# Mutations in a nanobody modelled against universal stress protein A

Target, universal stress protein A from Chloroflexota: MFKRILVALDGSTHSQRSFEYAKDLTLKYSAQLVLIHAFGPIPRELGSPIIEQIEAHAVEEGRRIVEQAQAQLANMNLNVTTEILEGPAAEAILRTAETYTCDLIVLGSRGLGTFEGLLLGSVSNTVLQHAKIPVLIVK

Starting nanobody, the binder: QVQLQESGGGLVQAGGSLRLSCVASGRTSSIIALVWFRQAPGKERKFVAAIYQGFTNYAESVKGRFTISRDNAKNTVHLQMNSLKPEDTAVYYCHSFTYRGNDHYWGKGTQVTVSS

Computed backbone of the complex, before any changes:
């Protein structure tokens, strides 16, 4: 059924749960897995060198998040691709899914910056409204 | 989950000085940078100064007159404003954001009025 599964990571417990579901589905379907982390966007008004310093920090933290997930995939012989991108997260997710021809998007219902009490975070809601492929929301 | 509170505004004559403060509270460990913006009546909100770690940047119109600094122990940012001009009259807002979740936080603002 699924041949290439995308999962979005932000380091939250919701993100960890969504990753666990994506991992299980990837194994069951012998699919390829795409891990994505989006940061920013960083306001251009901040100027240099502040923009570059924030970007470097954001990329390093994104690398840590993705590497932690990759470590959980050790010894599973999975085809894993990783992306760390700047931009509005929903746009980055949707564009990456298209670029890699993914046939499932997996993400958490909420992220780190979501207000308590909301059913869905803004990223999840936007991806659901605009995705042209199945989306699995993990609560 | 971050709240920002500005203080230090007021009325000052041209050529005078003011020191603004912004105190961050809540989940401040996720804050990347602290930024000052200002908005004159009927105008768009404009960048004034930013600080990230030891790096600072300023709008051209305030370079050499304004100095931004941060006290990490108190989660406080200061804006020292010298040689004030009537054109500096505005509401000054403290702003912060996180690189995850694309969250932006704004204070309520503090009025600075520079009389000629």
């Amino acid at each position: 059924m699924f041949k290439r599964i995308l999962v979005a990571l932000d380091g939250s417990t919701h993100s960890q749960r969504s990753f666990e579901y994506a991992k299980d589905l990837t194994l069951k379907y012998s699919a390829q897995l795409v891990l994505i982390h989006a940061f920013g966007p960083i306001p251009r008004e901040l100027g240099s060198p502040i923009i570059e310093q924030i970007e470097a920090h954001a990329v390093e933290e994104g690398r840590r998040i993705v590497e932690q997930a990759q470590a959980q995939l050790a010894n599973m012989n999975l085809n894993v691709t990783t992306e760390i991108l700047e931009g509005p997260a929903a746009e980055a997710i949707l564009r990456t899914a298209e670029t890699y021809t993914c046939d499932l998007i997996v993400l958490g219902s909420r992220g780190l910056g979501t207000f308590e009490g909301l059913l869905l975070g803004s990223v999840s809601n936007t991806v659901l409204q605009h995705a042209k492929i199945p989306v699995l929301i993990v609560k | 989950q971050v709240q920002l509170q500005e203080s230090g505004g007021g009325l000052v004559q041209a050529g005078g000085s003011l020191r603004l403060s912004c105190v961050a509270s809540g989940r401040t460990s996720s804050i990347i940078a602290l930024v000052w913006f200002r908005q004159a009546p009927g105008k768009e909100r404009k960048f004034v100064a930013a600080i990230y770690q030891g790096f600072t940047n300023y709008a051209e119109s305030v370079k050499g007159r304004f100095t931004i600094s941060r006290d990490n122990a108190k989660n406080t940012v200061h804006l020292q404003m010298n040689s004030l001009k009537p054109e500096d009259t505005a509401v000054y807002y403290c702003h912060s954001f996180t690189y995850r979740g694309n969250d932006h936080y704004w204070g309520k603002g503090t009025q600075v009025t520079v009389s000629s």

The target site comprises helical residues from Glu45 to Glu61, the adjoining stretch from Phe39 to Pro43, and a loop bearing Leu112, Gly113 and Phe115. Initially, the binder's CDR2 lies against target Leu46, Pro49, Ile50, Gln53 and Ile54, while CDR3 reaches from Pro43 to Glu61 and Leu112. Both chains are numbered sequentially, without an antibody numbering scheme.

All structures and effects are computed predictions, with no binding measurements behind them. Each variant is built on and compared with the template, the best design so far.

## A33T and F97W

Introducing A33T and F97W into the binder raises its predicted affinity. In CDR1, Thr33 rests against target Ile54, which alanine only grazed. In CDR3, Trp97 keeps target Pro43 and Ile54, gives up Leu46 and adds Gly40, Pro41 and Ile42. Both larger side chains plausibly fill space, though their contributions are not separated. This variant becomes the template.

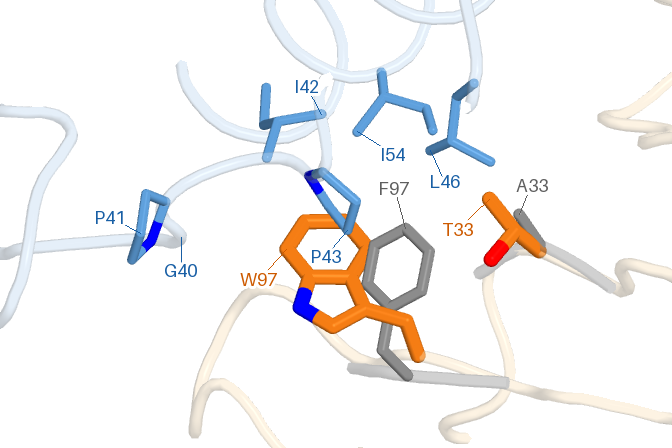
F97W and A33T with target Gly40 to Pro43, Leu46 and Ile54; old side chains are gray, new ones orange and target residues blue. Only one of the repeated predictions is pictured each time, with dashes for its possible hydrogen bonds; a bond that most other predictions lack is treated as absent in the text.

## F55V and W97F

As a result of F55V and W97F, predicted affinity decreases. Binder Val55 keeps target Pro49 and exchanges Gln53 for Ile50. Binder Phe97 regains target Leu46 but loses Gly40, Pro41 and Ile54, suggesting that the smaller ring covers this surface less well. The template is unchanged.

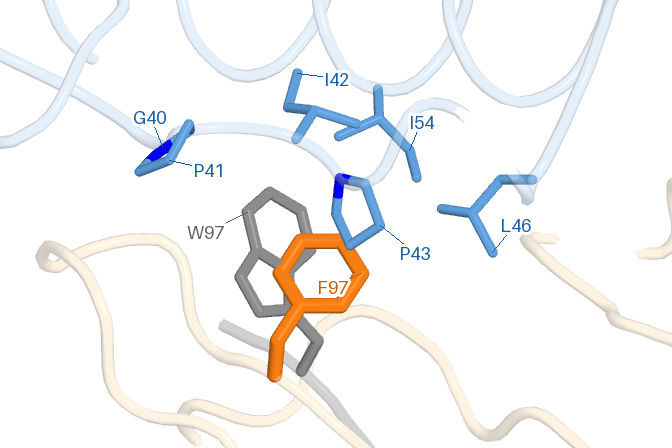
W97F with target Gly40 to Pro43, Leu46 and Ile54.

## Y52R and T56I

Here Y52R and T56I, both in CDR2, sharply lower predicted binding. The template's Tyr52 lies across target Ile50, Gln53 and Ile54, while its Thr56 only brushes Ile50. The variant cannot be placed reliably, so its contacts are unknown, but a flexible, charged arginine may be a poor substitute for a ring against isoleucines. Neither mutation is kept.

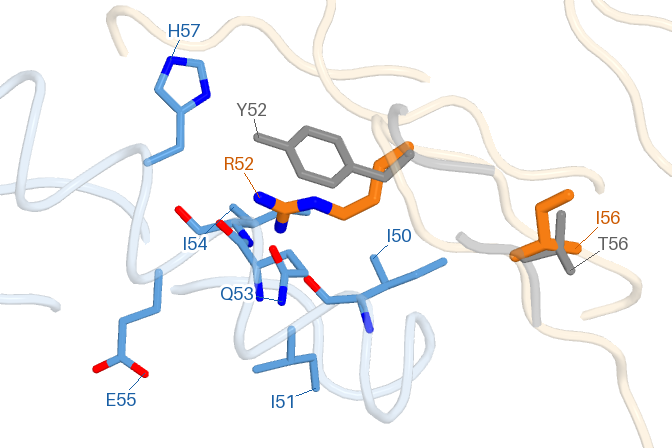
Y52R and T56I, superimposed on the template's pose, with target Ile50, Gln53, Ile54 and His57.

## I51T and Y52F

What I51T and Y52F produce is weaker predicted binding. Binder residue 51 makes only glancing contact with target Ile50 in either form. Binder Phe52 keeps target Gln53 and Ile54 but trades Ile50 for His57. That shift could be responsible, as could a polar threonine at a position that usually supports the nanobody core. The template stays.

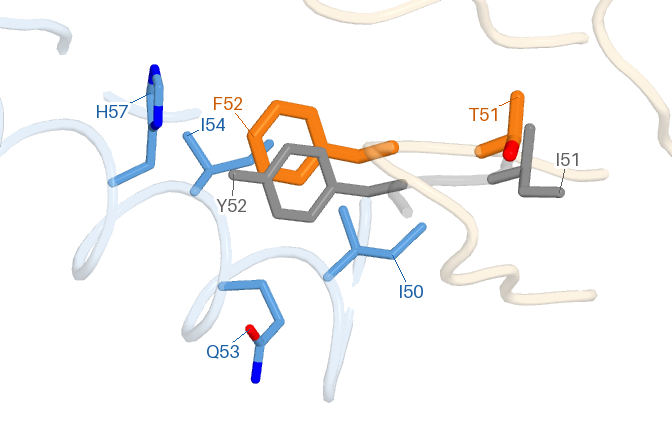
Y52F and I51T with target Ile50, Gln53, Ile54 and His57.

## A50K and F55E

Introducing A50K and F55E greatly lowers predicted affinity, leaving no dependable model of the complex. In the template's CDR2, Ala50 sits just beside target Leu46 and Ile50, and Phe55 covers Pro49 and Gln53. Charges are probably costly against this largely nonpolar surface, and lysine may also be too long. Both mutations are discarded.

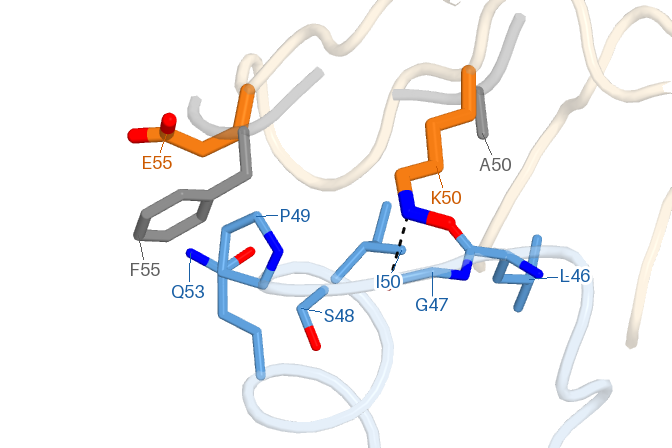
A50K and F55E with target Leu46 to Ile50 and Gln53.

## F55M

As a result of F55M, predicted affinity essentially holds. Binder Met55 preserves the contacts with target Pro49 and Gln53 and adds Ile50, while binder Thr33 loses Ile54. A flexible hydrophobic chain apparently serves as well as a ring here. The template retains Phe55.

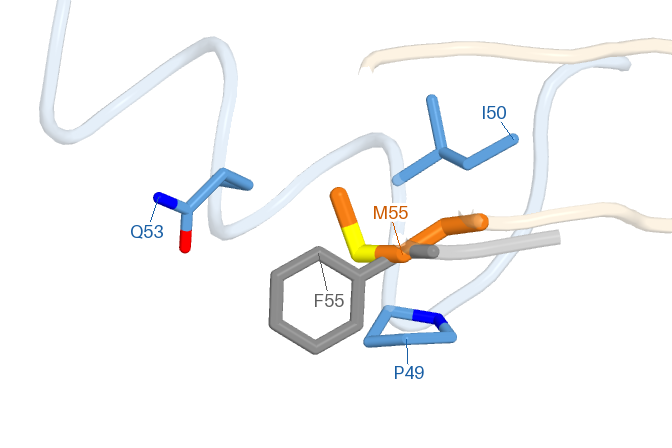
F55M with target Pro49, Ile50 and Gln53.

## F55W and R100Y

Here F55W and R100Y lower predicted binding. Binder Trp55 adds target Ile50 to Pro49 and Gln53. In CDR3, Arg100 formed a salt bridge with target Glu61 and a hydrogen bond to the Asp10 backbone, despite lying near the like-charged Arg64. Tyr100 instead contacts target Leu112. The lost polar interactions are a likely cost, although tryptophan may contribute. The template is retained.

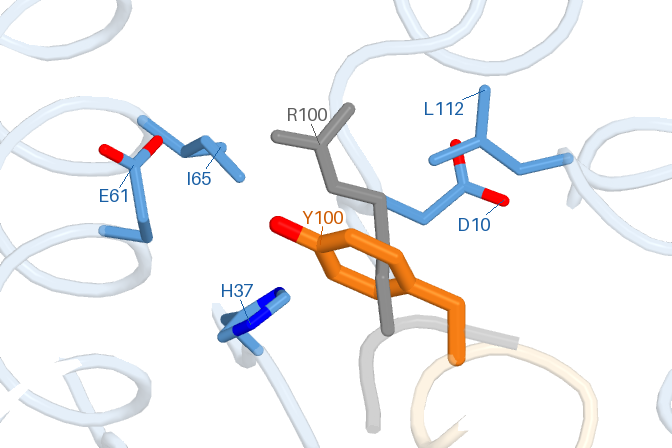
R100Y with target Asp10, His37, Glu61, Ile65 and Leu112.

## Y52F and N102S

What Y52F and N102S produce is a weaker predicted interaction. Binder Phe52 again leaves target Ile50 and gains His57. In CDR3, Ser102 hydrogen-bonds to the backbone of target Gly40, against which asparagine rested. The new bond evidently does not offset the other changes, and neither mutation is adopted.

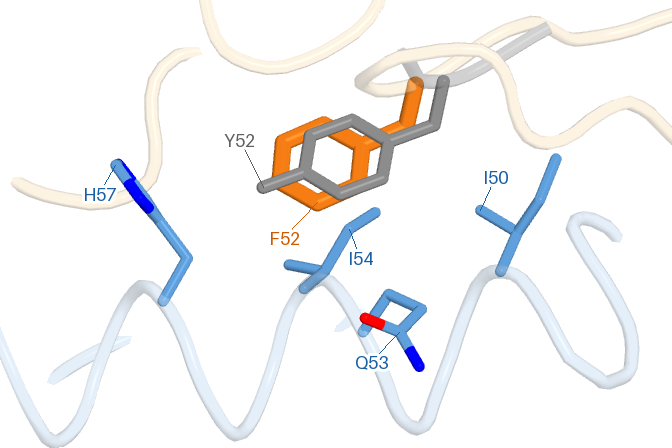
Y52F with target Ile50, Gln53, Ile54 and His57.

## G101T

Introducing G101T into CDR3 raises predicted affinity. Neither glycine nor threonine touches the target consistently, so direct contacts do not explain the gain. Nearby, binder Trp97 gains target Leu46 and Tyr99 gains Ile54, while binder Ile32 leaves Ile54 and Tyr99 stops packing against Glu61. Threonine restricts the backbone more than glycine and may steady the loop. This variant becomes the template.

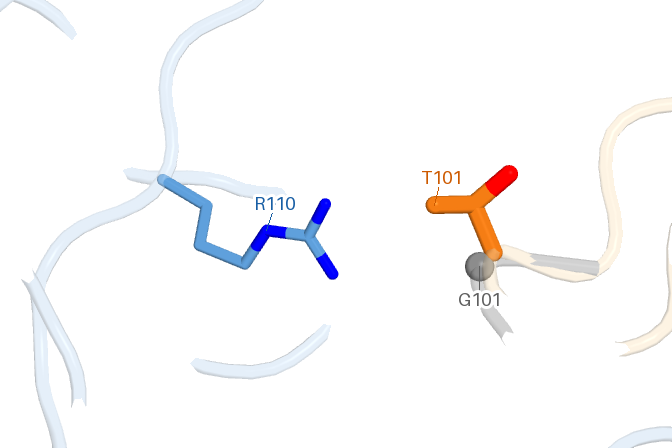
G101T with target Arg110.

## G54T and F55V

As a result of G54T and F55V, predicted affinity stays about level. Binder residue 54 has no lasting target contact before or after, and Val55 exchanges target Gln53 for Ile50 while keeping Pro49. This apparent tolerance of valine points to W97F as the likelier cause of the loss when it accompanied F55V. The template is unchanged.

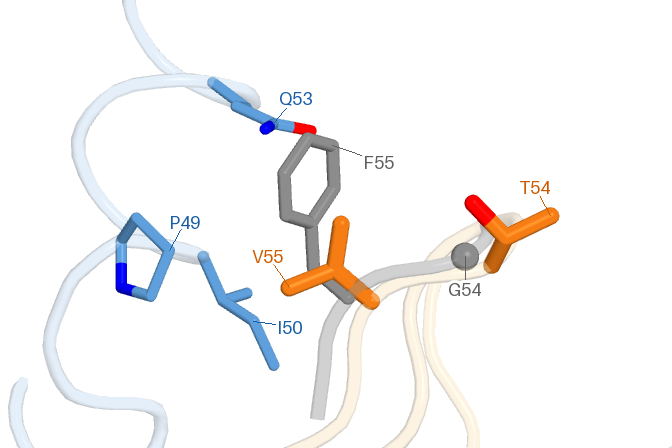
F55V and G54T with target Pro49, Ile50 and Gln53.

## Y99V and T101I

Here Y99V and T101I lower predicted binding by a large margin. The template's Tyr99 contacts target Phe39, Ile54 and Ala58, pairs backbone to backbone with Gly40 and hydrogen-bonds to Glu61. Val99 contacts only target His57. Binder Ile101 takes over the nonpolar contacts, but those hydrogen bonds and the Arg100 salt bridge disappear. Hydrophobic contact alone seems unable to replace this network, and both mutations are dropped.

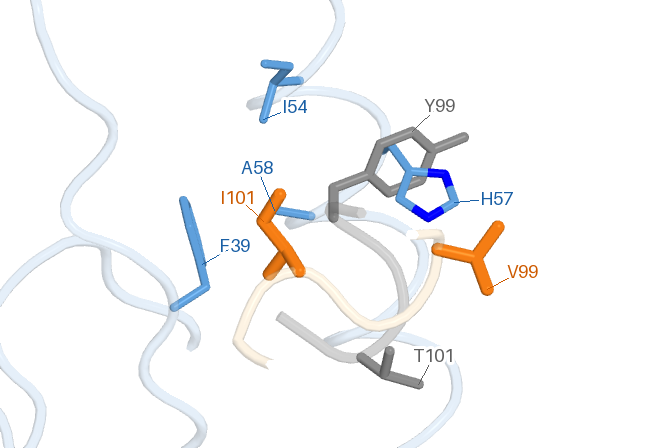
Y99V and T101I, with the template superimposed on the new pose, beside target Phe39, Ile54, His57 and Ala58.

## F55V and N102D

What F55V and N102D produce is essentially unaltered predicted binding. Binder Val55 again lies against target Pro49 and Ile50. Binder Asp102, similar in shape to asparagine, preserves the contact with target Gly40, and its charge carries no evident penalty. The template stays.

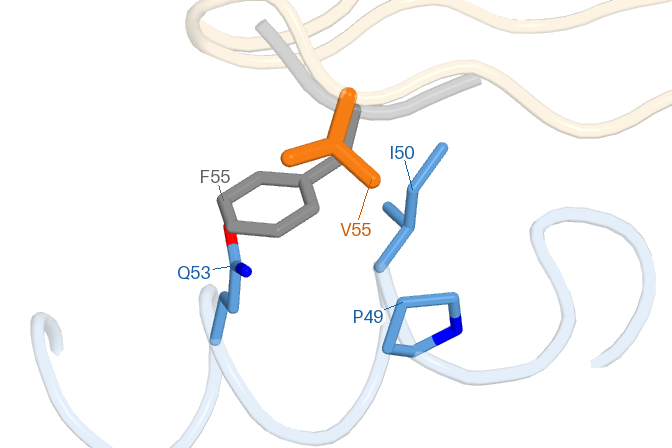
F55V with target Pro49, Ile50 and Gln53.

## Y52I and T101N

Introducing Y52I and T101N markedly lowers predicted affinity, and the binding orientation becomes uncertain. The template's Tyr52 covers target Ile50, Gln53 and Ile54 and hydrogen-bonds to His57, whereas its Thr101 makes no persistent contact. Branched isoleucine may fail to replace the flat ring, though asparagine could also unsettle CDR3. Neither is carried forward.

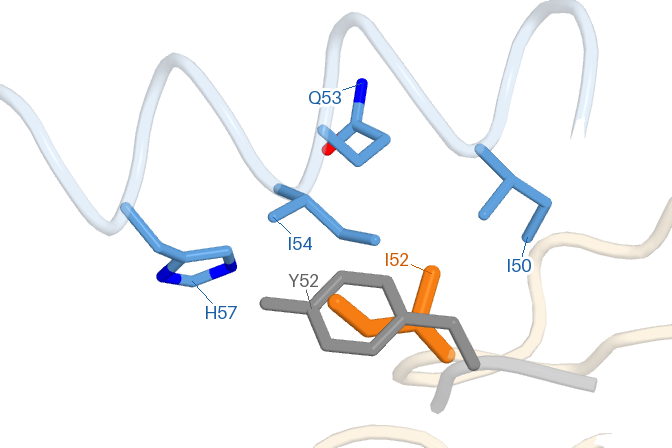
Y52I with target Ile50, Gln53, Ile54 and His57.

## F55V and R100S

As a result of F55V and R100S, predicted affinity decreases. Binder Val55 makes its usual exchange of target Gln53 for Ile50. Short, neutral Ser100 only skims target His37, Ala38, Glu61 and Leu112, and the salt bridge to Glu61 is lost. Since other Val55 variants match this template, the loss of arginine is the likelier cause. The template is retained.

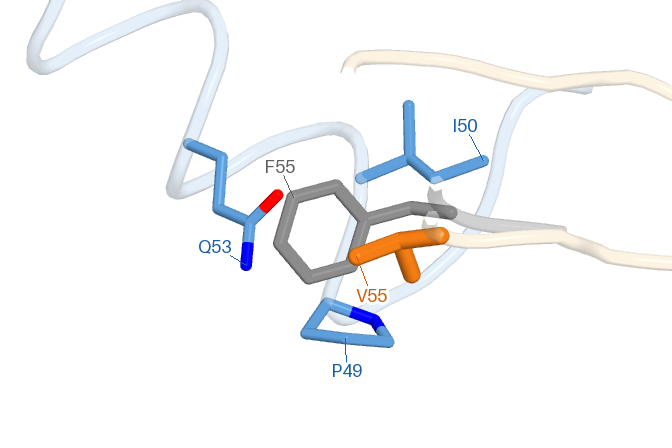
F55V with target Pro49, Ile50 and Gln53.

## I31T and Y52F

Here I31T and Y52F raise predicted binding. In CDR1, Thr31 lightly touches target Glu61, where isoleucine had no regular contact. Binder Phe52 loses tyrosine's hydrogen bond to target His57 but packs against that residue, as well as Ile50, Gln53 and Ile54. The binder's own Gln53 now hydrogen-bonds to His57, and its framework Val35 and Phe47 gain target Leu46.

The earlier Phe52 variants lost target Ile50, which may explain the difference, but they also had other partner mutations and lacked Thr101. Neither mutation can therefore be credited alone. This variant becomes the template.

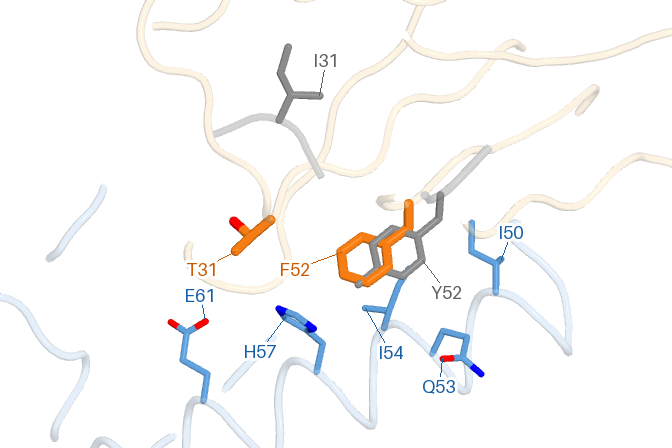
Y52F and I31T with target Ile50, Gln53, Ile54, His57 and Glu61.

## Y99D

What Y99D produces is weaker predicted binding. Binder Asp99 keeps the backbone bond to target Gly40 and the contacts with Ile54 and Ala58. It hydrogen-bonds to target His57, while binder Gln53 loses its bond there. Tyrosine's packing and hydrogen bond with target Glu61 give way to neighbouring negative charges, which probably repel. The template keeps Tyr99.

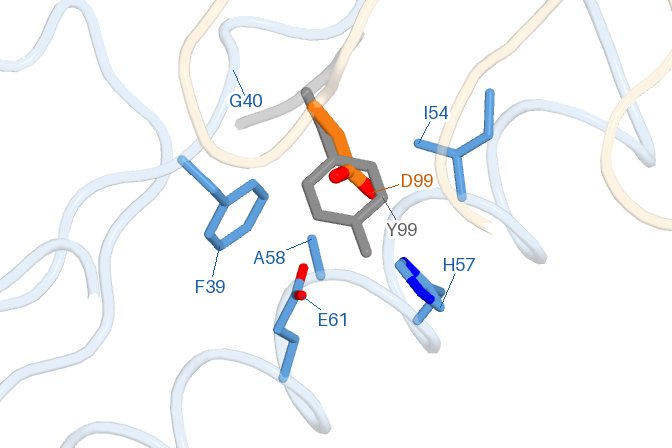
Y99D with target Phe39, Gly40, Ile54, His57, Ala58 and Glu61.

## The final design

The best design carries I31T, A33T, Y52F, F97W and G101T. Its interface is modelled with confidence, and it is predicted to bind far better than the starting nanobody.

Final sequence: QVQLQESGGGLVQAGGSLRLSCVASGRTSSTITLVWFRQAPGKERKFVAAIFQGFTNYAESVKGRFTISRDNAKNTVHLQMNSLKPEDTAVYYCHSWTYRTNDHYWGKGTQVTVSS

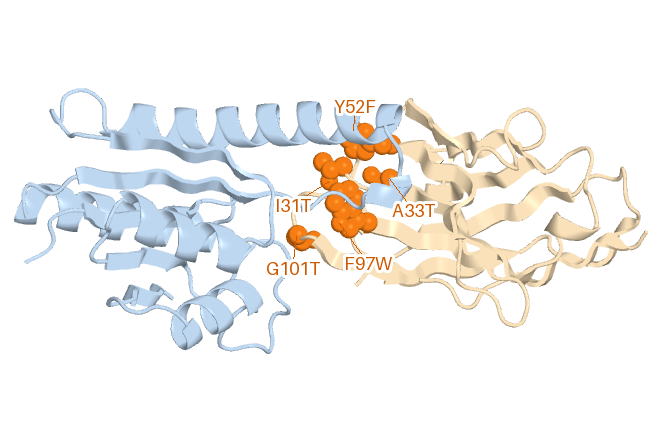
The final complex, with the target pale blue, the binder pale orange and side chains that differ from the start as orange spheres.

## What the target favors

The predictions favor broad, uncharged coverage of target Ile42, Pro43, Leu46, Ile50 and Ile54. Binder Trp97 and Thr33, introduced together, supply much of it, alongside an aromatic ring at 52 and framework Val35 and Phe47. The choice between phenylalanine and tyrosine at 52 appears to depend on context. Binder position 55 is more permissive, accepting phenylalanine, methionine or valine.

Around target Glu61, the predictions favor binder Tyr99 for packing and hydrogen bonding, and Arg100 for its complementary charge. Threonine is preferred to glycine at binder position 101, possibly for loop shape, and it contacts target Leu112 and Gly113 in the final model.

The predictions disfavor an acidic residue at binder position 99 and, on the evidence of paired mutations, valine at 99, loss of Arg100, a nonaromatic residue at 52, and new charges facing target Leu46, Pro49 and Ile50.